# Engineering an antibody Fv against SWC7

The starting design is an antibody Fv of 233 residues, modelled against a mostly helical surface of SWR1-complex protein 7 (SWC7) from Kluyveromyces lactis.

Target sequence: MSTQNDSIALLLLQITLYHQQELAHADSSLSLDELLVEPIVDNTVVEKFTSHSMVQIYAPELAPLNIRSIKGLISDLFTNTNIQEPKNLITLANHYYSERLNYLQEEKIPELIQQMKDEYRKLAE

Starting design: VH: EVQLVESGGGLVQPGGSLRLSCAASGFTFSSYSMNWVRQAPGKGLEWVSYISSSGDYIYYADSVKGRFTISRDNAKNSLSLQMNSLRDEDTAVYYCARDRTYTSGWLYTYYGMDVWGQGTTVTVSS VL: DIQMTQSPSSVSASVGDRVTITCRASQGIRSWLAWYQQKPGKAPKFLIYKASSLQSGVPSRFSGSGSGTDFTLTISSLQPEDFATYYCQQANSFPYTFGGGTKVEIK

Predicted structure:
């Protein structure tokens, strides 16, 4: 899975998780603990995800997806993500955050540091 | 310094309209949810409305639902309250207030309202 | 909606007195309760969040306790600047609701 896919997965999980917290805060009959395992996915989640600049720029094929397809993506994250902890929105988000953080530390930051060193050498010449 | 400054209050007849504004400075306005809270003369505090930092989540007290509209413009650091079909019981000082949340991991908690403006007075009278 | 019942509605006290104000929620609100101080003609001032945590800059003579439905604000030694009206507010769910207020005044 590419690093773009991990970032898009994390975005969808963050939007979905934030939505559950708002729903539970607005309706005391909803249990956040239950929503973390079986989230409510409605048009708010769909619109926030498909209109997000990361989706528009890095995954434009996802922008026209409907609610059924977005529910499918979330179900796939629960089914296909291989983690040791019991699966919920938080443990899945932690997984994709860690994958993204590892990429930045091991590959991207060293690449940017080298680019900066090259830029400074050119200016000194 | 962190500041909230309300404006737009005044005298209006029943059934009239007013638009309140709240100018924010000294903090990253787009990172905070905001509230309107009112206080009738000699009475306690009453929450009126809430808007999330992005504007995607909006809630109203039942007493104002359908008549008041909260909005924000994050580019201009401003919060607004459009008040329509005003009634005598809407007479109050209206405060804008910054909602304080705490985030631990992916979860957040509402703490209350940590910064308040000075208030603007709305009087609804025949 | 969660009703917040504050008591007493007023208390007369002298400088140096210990003052206790109670707030009762009509249903459980965990520890998601705030306390505010308001002086005449001024906006409310945020004192305590999460029932017992002091906001930065609030004197240590103020303390809060409780969880669930019963909460207490205590001023351990009343100072002249503490004569004001105090409000509790639940942040557990919308609509946010306030107690009716407690006026602390000079005996």
């Amino acid at each position: 899975m590419s690093t773009q896919n991990d970032s898009i997965a994390l975005l969808l999980l963050q939007i979905t998780l934030y939505h559950q917290q708002e729903l539970a805060h607005a309706d005391s009959s909803l249990s956040l603990d239950e929503l973390l395992v079986e989230p409510i996915v409605d048009n708010t989640v769909v619109e926030k995800f498909t209109s997000h600049s990361m989706v528009q720029i890095y995954a434009p094929e996802l922008a026209p997806l409907n609610i059924r397809s977005i529910k499918g993506l979330i179900s796939d994250l629960f089914t296909n993500t291989n983690i040791q902890e019991p699966k919920n929105l938080i443990t899945l988000a932690n997984h994709y955050y860690s994958e993204r953080l590892n990429y930045l530390q091991e590959e991207k930051i060293p690449e940017l540091i080298q680019q900066m060193k090259d830029e400074y050498r050119k200016l000194a010449e | 310094e962190v500041q909230l400054v309300e404006s737009g209050g005044g005298l209006v007849q029943p059934g009239g309209s007013l638009r309140l504004s709240c100018a924010a400075s000294g903090f990253t306005f787009s990172s905070y949810s905001m509230n309107w809270v009112r206080q009738a003369p000699g009475k306690g505090l009453e929450w009126v409305s809430y808007i999330s930092s992005s504007g995607d989540y909006i809630y109203y007290a039942d007493s104002v639902k359908g008549r008041f509209t909260i909005s924000r413009d994050n580019a201009k650091n401003s919060l607004s309250l459009q008040m329509n079909s005003l009634r005598d019981e809407d007479t109050a000082v209206y405060y804008c207030a910054r909602d304080r949340t705490y985030t631990s991991g992916w979860l957040y908690t509402y703490y209350g309202m940590d910064v308040w403006g000075q208030g603007t007075t709305v009087t609804v009278s025949s | 909606d969660i009703q917040m019942t504050q008591s007493p509605s007023s208390v007369s006290a002298s400088v140096g007195d210990r003052v206790t104000i109670t707030c009762r929620a009509s249903q459980g609100i965990r520890s998601w309760l705030a306390w505010y101080q308001q002086k005449p003609g001024k906006a409310p001032k945020f004192l305590i969040y999460k029932a017992s945590s002091l906001q930065s800059g609030v004197p240590s003579r103020f303390s809060g306790s409780g969880s669930g439905t019963d909460f207490t604000l205590t001023i351990s030694s009343l100072q002249p600047e503490d004569f004001a009206t105090y409000y509790c507010q639940q942040a557990n769910s919308f609509p946010y609701t306030f107690g009716g207020g407690t006026k602390v005044e000079i005996k």

Every structure and every verdict on binding here comes from computation rather than measurement. Binder residues carry the prefix H: for the heavy chain or L: for the light chain, and target residues have no prefix. Numbering is sequential along each chain.

In CDR-H3, H:W106 lies against L10, Q14, L17, I90, A93 and Y97 and hydrogen bonds to N94, while H:L107 touches Q21 and I90. The backbones of H:W106 and H:Y108 bond to Q21, and both H:Y108 and H:Y110 bond to E22. In CDR-H2, H:Y57 covers Y18, H19, E22 and T44, H:Y59 meets A26, and H:D56 forms a salt bridge with K48. CDR-L3 surrounds H25 with backbone hydrogen bonds and aromatic rings.

Each mutant is built on the template, the best design so far.

## Mutant 1: H:R100S/H:Y110W

The model says H:R100S/H:Y110W leaves the interface about as strong as before. Position H:100 has no steady target contact with either residue. At H:110, tryptophan gives up the tyrosine's hydrogen bond to E22 but spreads across Q21, E22 and H25. Nearby, H:Y50 replaces H:Y108 as a partner for E22. Gains and losses may cancel, and the starting design remains the template.

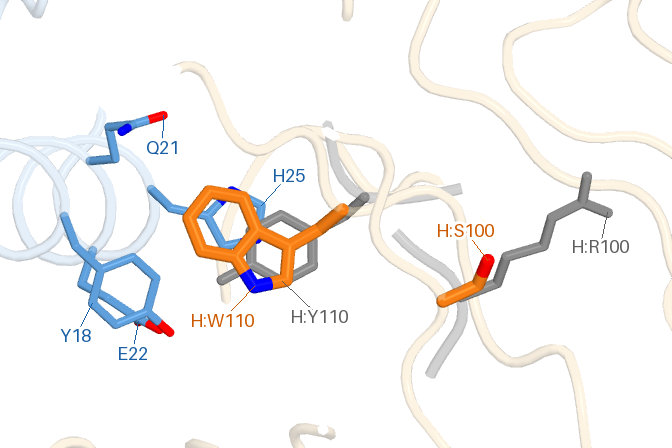
H:Y110W and H:R100S with target Y18, Q21, E22 and H25, showing old side chains in gray, new ones in orange and target residues in blue. Here and below, any dashes link polar atoms that lie close in one sampled model; some don't hold up in repeat predictions, and the text doesn't count them.

## Mutant 2: H:Y108K

The predicted change in binding for H:Y108K is essentially none. Lysine loses the ring's packing against Y18 and Q21, keeps the backbone bond to Q21, and meets E22 with a salt bridge. The charge pair plausibly compensates for the lost packing. The mutation is not kept.

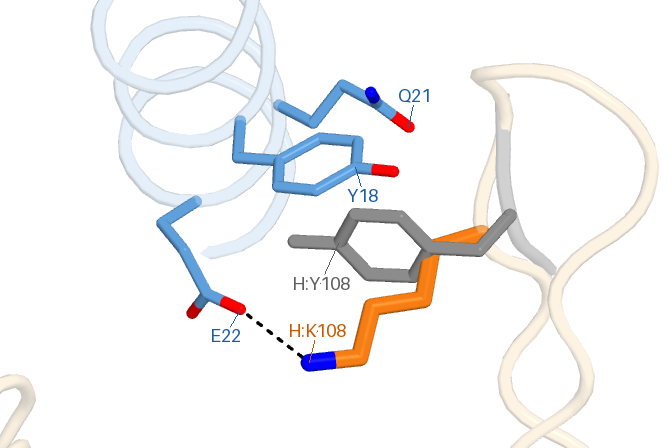
H:Y108K beside target Y18, Q21 and E22.

## Mutant 3: H:R100S/H:Y102S/H:T103V

There is reason to expect that H:R100S/H:Y102S/H:T103V makes binding neither stronger nor weaker. None of these CDR-H3 positions touches the target consistently, before or after. Elsewhere, H:Y59 gains a bond to the E22 backbone, while H:Y108 loses its E22 bond and its packing against Q21. The template is unchanged.

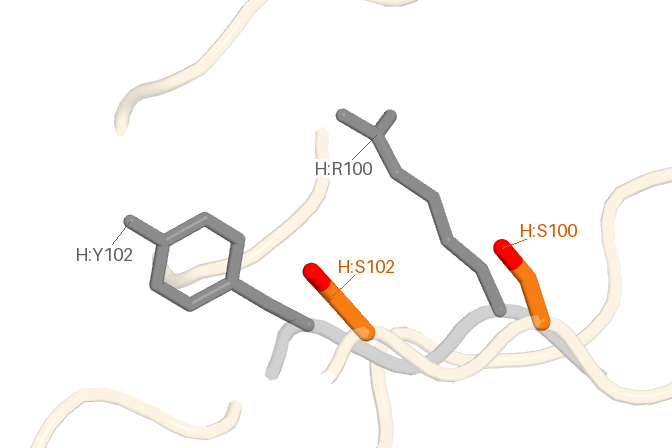
H:R100S and H:Y102S, with no target residue near enough to draw.

## Mutant 4: H:Y110W/L:S93R/L:F94Y

Predicted affinity following H:Y110W/L:S93R/L:F94Y turns out higher. H:W110 again trades an E22 hydrogen bond for broader packing. Where L:S93 only grazes H25, the longer arginine reaches S28 and bonds to the A24 backbone. L:Y94 preserves the phenylalanine's contacts with H25 and A26, and its added hydroxyl bonds to E22.

Since the tryptophan brings no net gain in mutant 1, the light-chain pair probably contributes, although no mutation is isolated. All three enter the template.

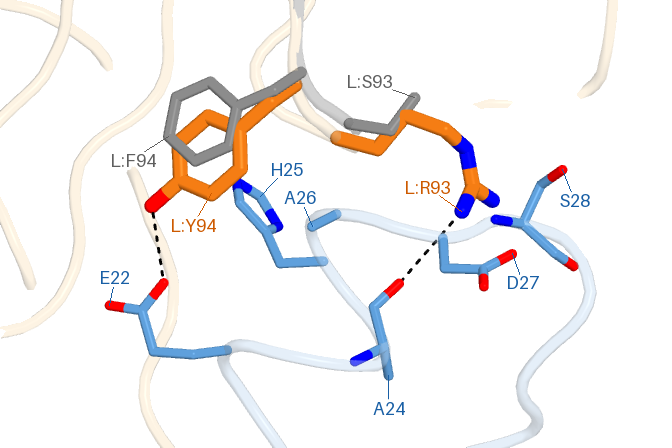
L:F94Y and L:S93R with target E22, A24, H25, A26 and S28.

## Mutant 5: H:S33N/H:W110Y

The modelled interface after H:S33N/H:W110Y is less stable. H:N33 just brushes Y18, where serine has no steady contact. The restored H:Y110 regains its E22 bond but loses packing against Q21 and E22. The bond from H:W106 to Q21 also disappears, as does that from L:Y96 to H25. Tryptophan may suit this background better, though the asparagine could share the blame. The template stands.

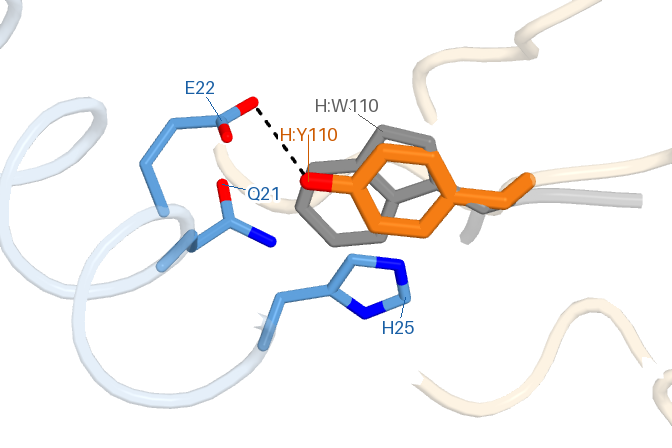
H:W110Y against target Q21, E22 and H25.

## Mutant 6: H:S54D/H:Y108H

For predicted binding, H:S54D/H:Y108H is neutral. H:S54 scarcely reaches K48, whereas aspartate forms a salt bridge with it. The smaller ring at H:108 retains Y18 and the backbone bond to Q21 but no longer rests against Q21. The effects may offset each other, or both may be small. Neither mutation is adopted here.

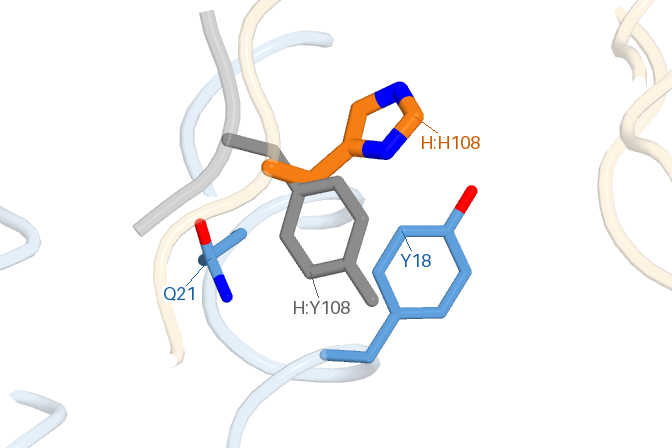
H:Y108H beside target Y18 and Q21.

## Mutant 7: H:S54D/H:Y102K/H:T103V/H:Y108H

The model says H:S54D/H:Y102K/H:T103V/H:Y108H strengthens the interface. H:D54 again pairs with K48, and H:H108 now packs against both Y18 and Q21, as the tyrosine does.

Only H:Y102K/H:T103V separates this design from mutant 6, yet neither position has a steady target contact. An effect on loop shape is possible, but the contacts do not establish a cause. All four mutations are carried forward.

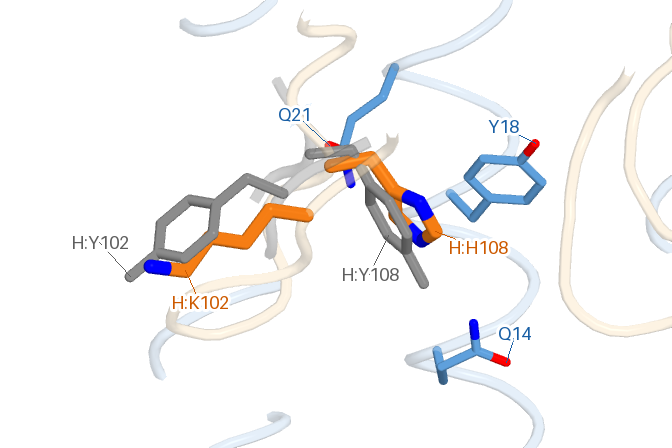
H:Y108H and H:Y102K with target Q14, Y18 and Q21.

## Mutant 8: H:D54Y/H:L107W/L:Y96T

The predicted change in binding for H:D54Y/H:L107W/L:Y96T is a large decrease. The mutant cannot be placed reliably on the target, so only the old contacts guide interpretation. Tyrosine removes a charge paired with K48, tryptophan adds bulk where leucine fits against Q21 and I90, and threonine replaces a tyrosine that packs against and bonds to H25. Any of these could be responsible, and none is retained.

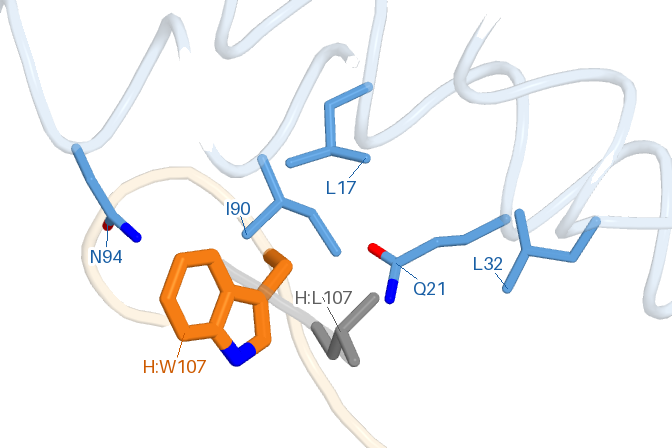
H:L107W with target L17, Q21, L32, I90 and N94.

## Mutant 9: H:H108Q

There is reason to expect that H:H108Q makes binding weaker. Glutamine keeps the histidine's packing against Y18 and Q21 and its backbone bond. H:W110 loses contact with E22, while L:W32 and L:A91 gain contacts with H25. These mixed shifts do not clearly explain the decline. The template keeps histidine.

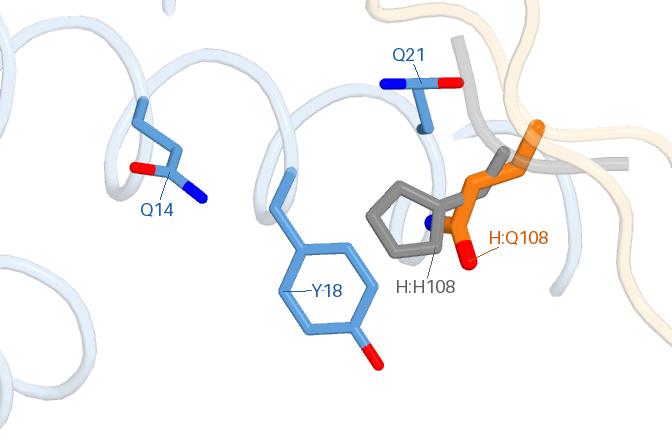
H:H108Q near target Q14, Y18 and Q21.

## Mutant 10: H:S52N/H:K102S/H:H108Q

Predicted affinity following H:S52N/H:K102S/H:H108Q turns out slightly higher. H:S52 skims Y18 and E22, the asparagine skims only Y18, and H:102 still lacks a steady contact. H:Q108 loses the histidine's packing but holds the backbone bond to Q21.

L:W32 and L:A91 gain the same H25 contacts as in mutant 9, so these alone cannot explain the improvement. Because glutamine by itself is unfavorable, one or both accompanying mutations appear to compensate. This mutant becomes the template.

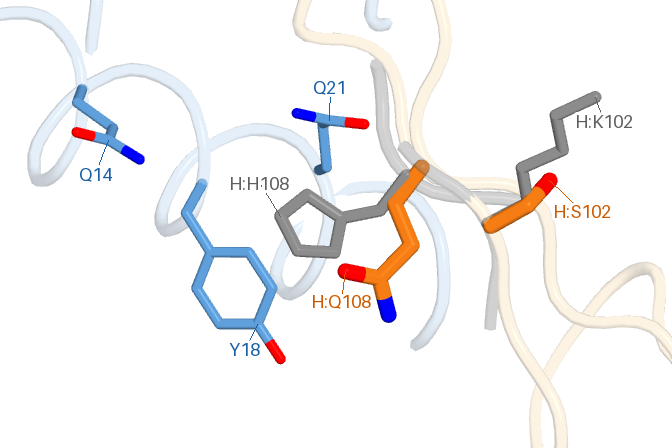
H:H108Q and H:K102S with target Q14, Y18 and Q21.

## Mutant 11: H:S53T/L:N92H

The modelled interface after H:S53T/L:N92H is probably less stable. Neither residue at H:53 engages the target steadily, and L:92 keeps its backbone bond to H25. The heavy chain gains contacts with Y18 and I90, while L:W32 and L:A91 lose theirs with H25. This exchange offers no clear cause, and the template stays.

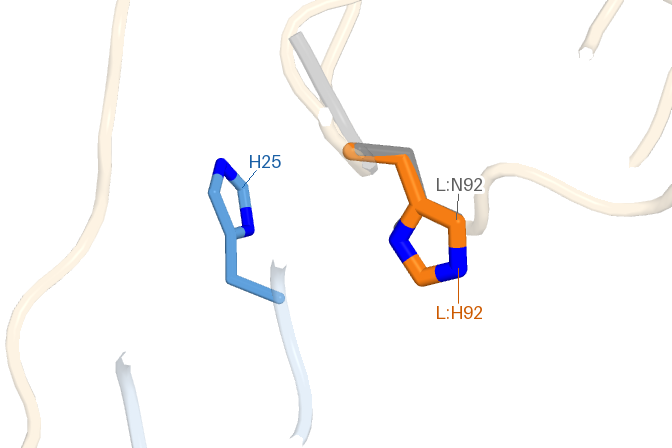
L:N92H beside target H25.

## Mutant 12: L:N92H

For predicted binding, L:N92H alone is neutral. The bond to H25 comes from the backbone, which plausibly lets histidine stand in for asparagine. The surrounding contacts shift just as in mutant 11, pointing tentatively to H:S53T as the liability there. The mutation is not kept.

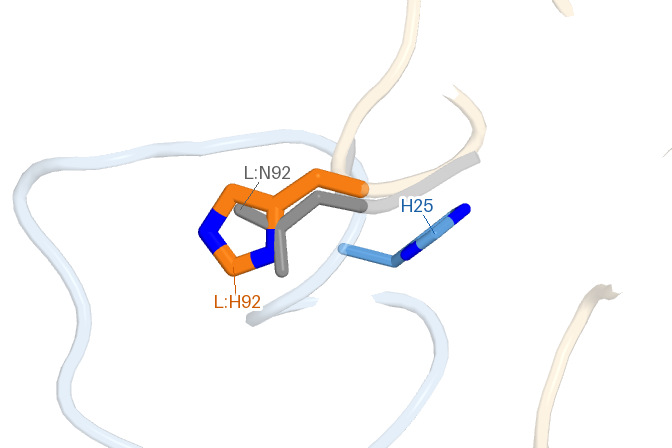
The single mutation L:N92H with target H25.

## Mutant 13: H:T109E/L:A91S/L:N92H

The model says H:T109E/L:A91S/L:N92H leaves interface strength about the same. Neither threonine nor glutamate at H:109 finds a steady target partner, and both light-chain positions preserve their backbone bonds to H25. L:W32 and L:Y96 lose their H25 contacts, perhaps balanced by heavy-chain gains at Y18 and I90. The template is retained.

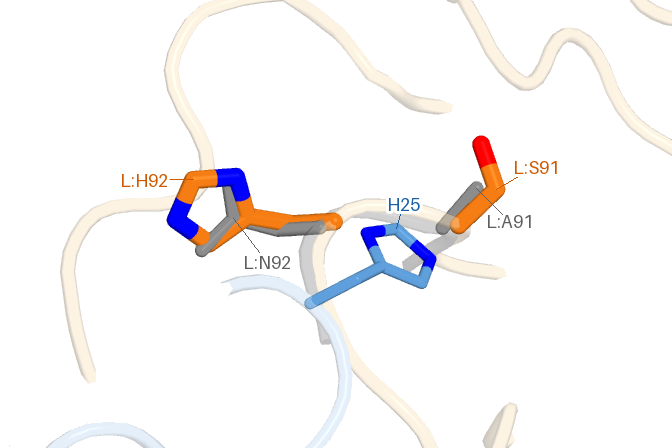
L:A91S and L:N92H with target H25.

## Mutant 14: L:A91S

The predicted change in binding for L:A91S is negligible. Serine, small like alanine, keeps the backbone bond to H25. H:W106 loses touch with Q14, and H25 loses the L:W32 contact and L:Y96 bond, apparently at little cost. Alanine stays in the template.

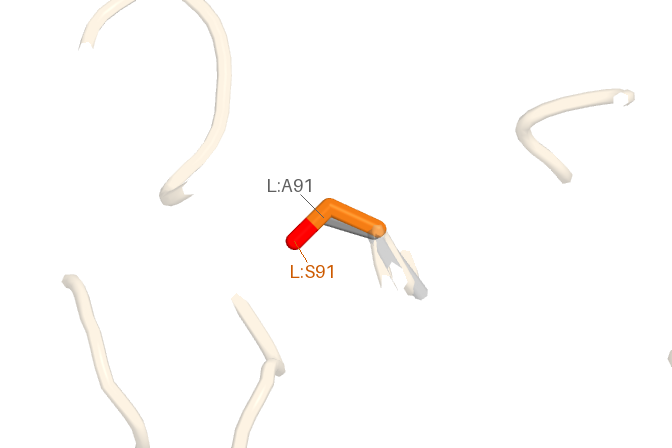
L:A91S, with no target residue close enough to show.

## Mutant 15: H:W106L

There is reason to expect that H:W106L makes binding weaker. Leucine retains L17, A93 and the backbone bond to Q21 and picks up I90, but it loses L10, Q14, Y97 and the hydrogen bond to N94. Some light-chain contacts with H25 also lapse. This largely hydrophobic patch seems to favor the indole, which offers both a broad surface and a hydrogen-bond donor. The template keeps tryptophan.

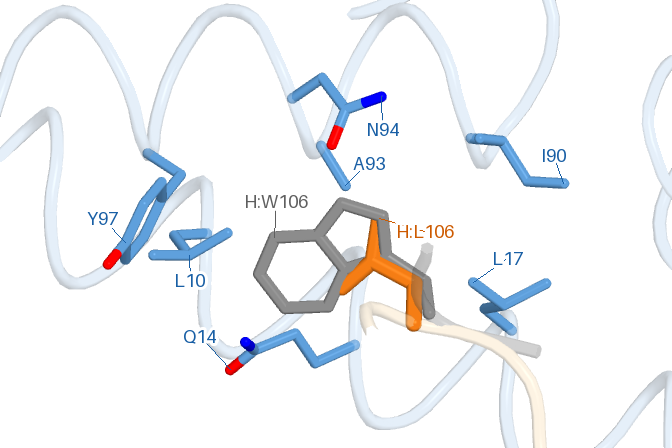
H:W106L among target L10, Q14, L17, I90, A93, N94 and Y97.

## The final design

The best design is mutant 10, which is predicted to bind far better than the start. It accumulates H:S52N/H:S54D/H:Y102S/H:T103V/H:Y108Q/H:Y110W/L:S93R/L:F94Y.

Final sequence: VH: EVQLVESGGGLVQPGGSLRLSCAASGFTFSSYSMNWVRQAPGKGLEWVSYINSDGDYIYYADSVKGRFTISRDNAKNSLSLQMNSLRDEDTAVYYCARDRTSVSGWLQTWYGMDVWGQGTTVTVSS VL: DIQMTQSPSSVSASVGDRVTITCRASQGIRSWLAWYQQKPGKAPKFLIYKASSLQSGVPSRFSGSGSGTDFTLTISSLQPEDFATYYCQQANRYPYTFGGGTKVEIK

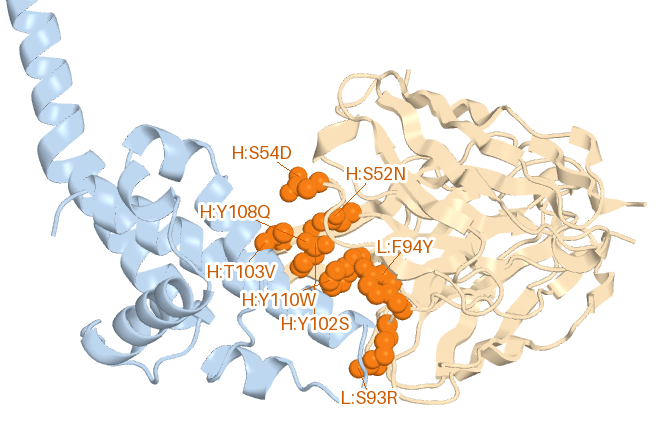
The final complex, with the target pale blue, the binder pale orange and side chains that differ from the start as orange spheres.

## What SWC7 wants from a binder

The predictions favor tryptophan at H:106, spanning the patch from L10 to Y97, with leucine beside it at H:107. They also favor aromatic residues along the helix from Y18 to A26: H:Y57, H:Y59, H:W110, L:Y94 and L:Y96, with the tyrosines adding hydrogen bonds. Aspartates at H:54 and H:56 complement K48, and L:R93 reaches S28, although the gains involving H:54, H:110, L:93 and L:94 appear only in combinations.

Backbone bonds hold Q21 and H25. L:91 and L:92 accept the substitutions tried, whereas the preferred side chain at H:108 seems to depend on the rest of the design, including positions without steady target contacts.

The predictions argue against shrinking H:106 to leucine, introducing H:Q108 alone, pairing H:N33 with H:Y110 and, less certainly, placing threonine at H:53. They argue most strongly against simultaneously removing the H:54 charge, enlarging H:107 and stripping the ring from L:96.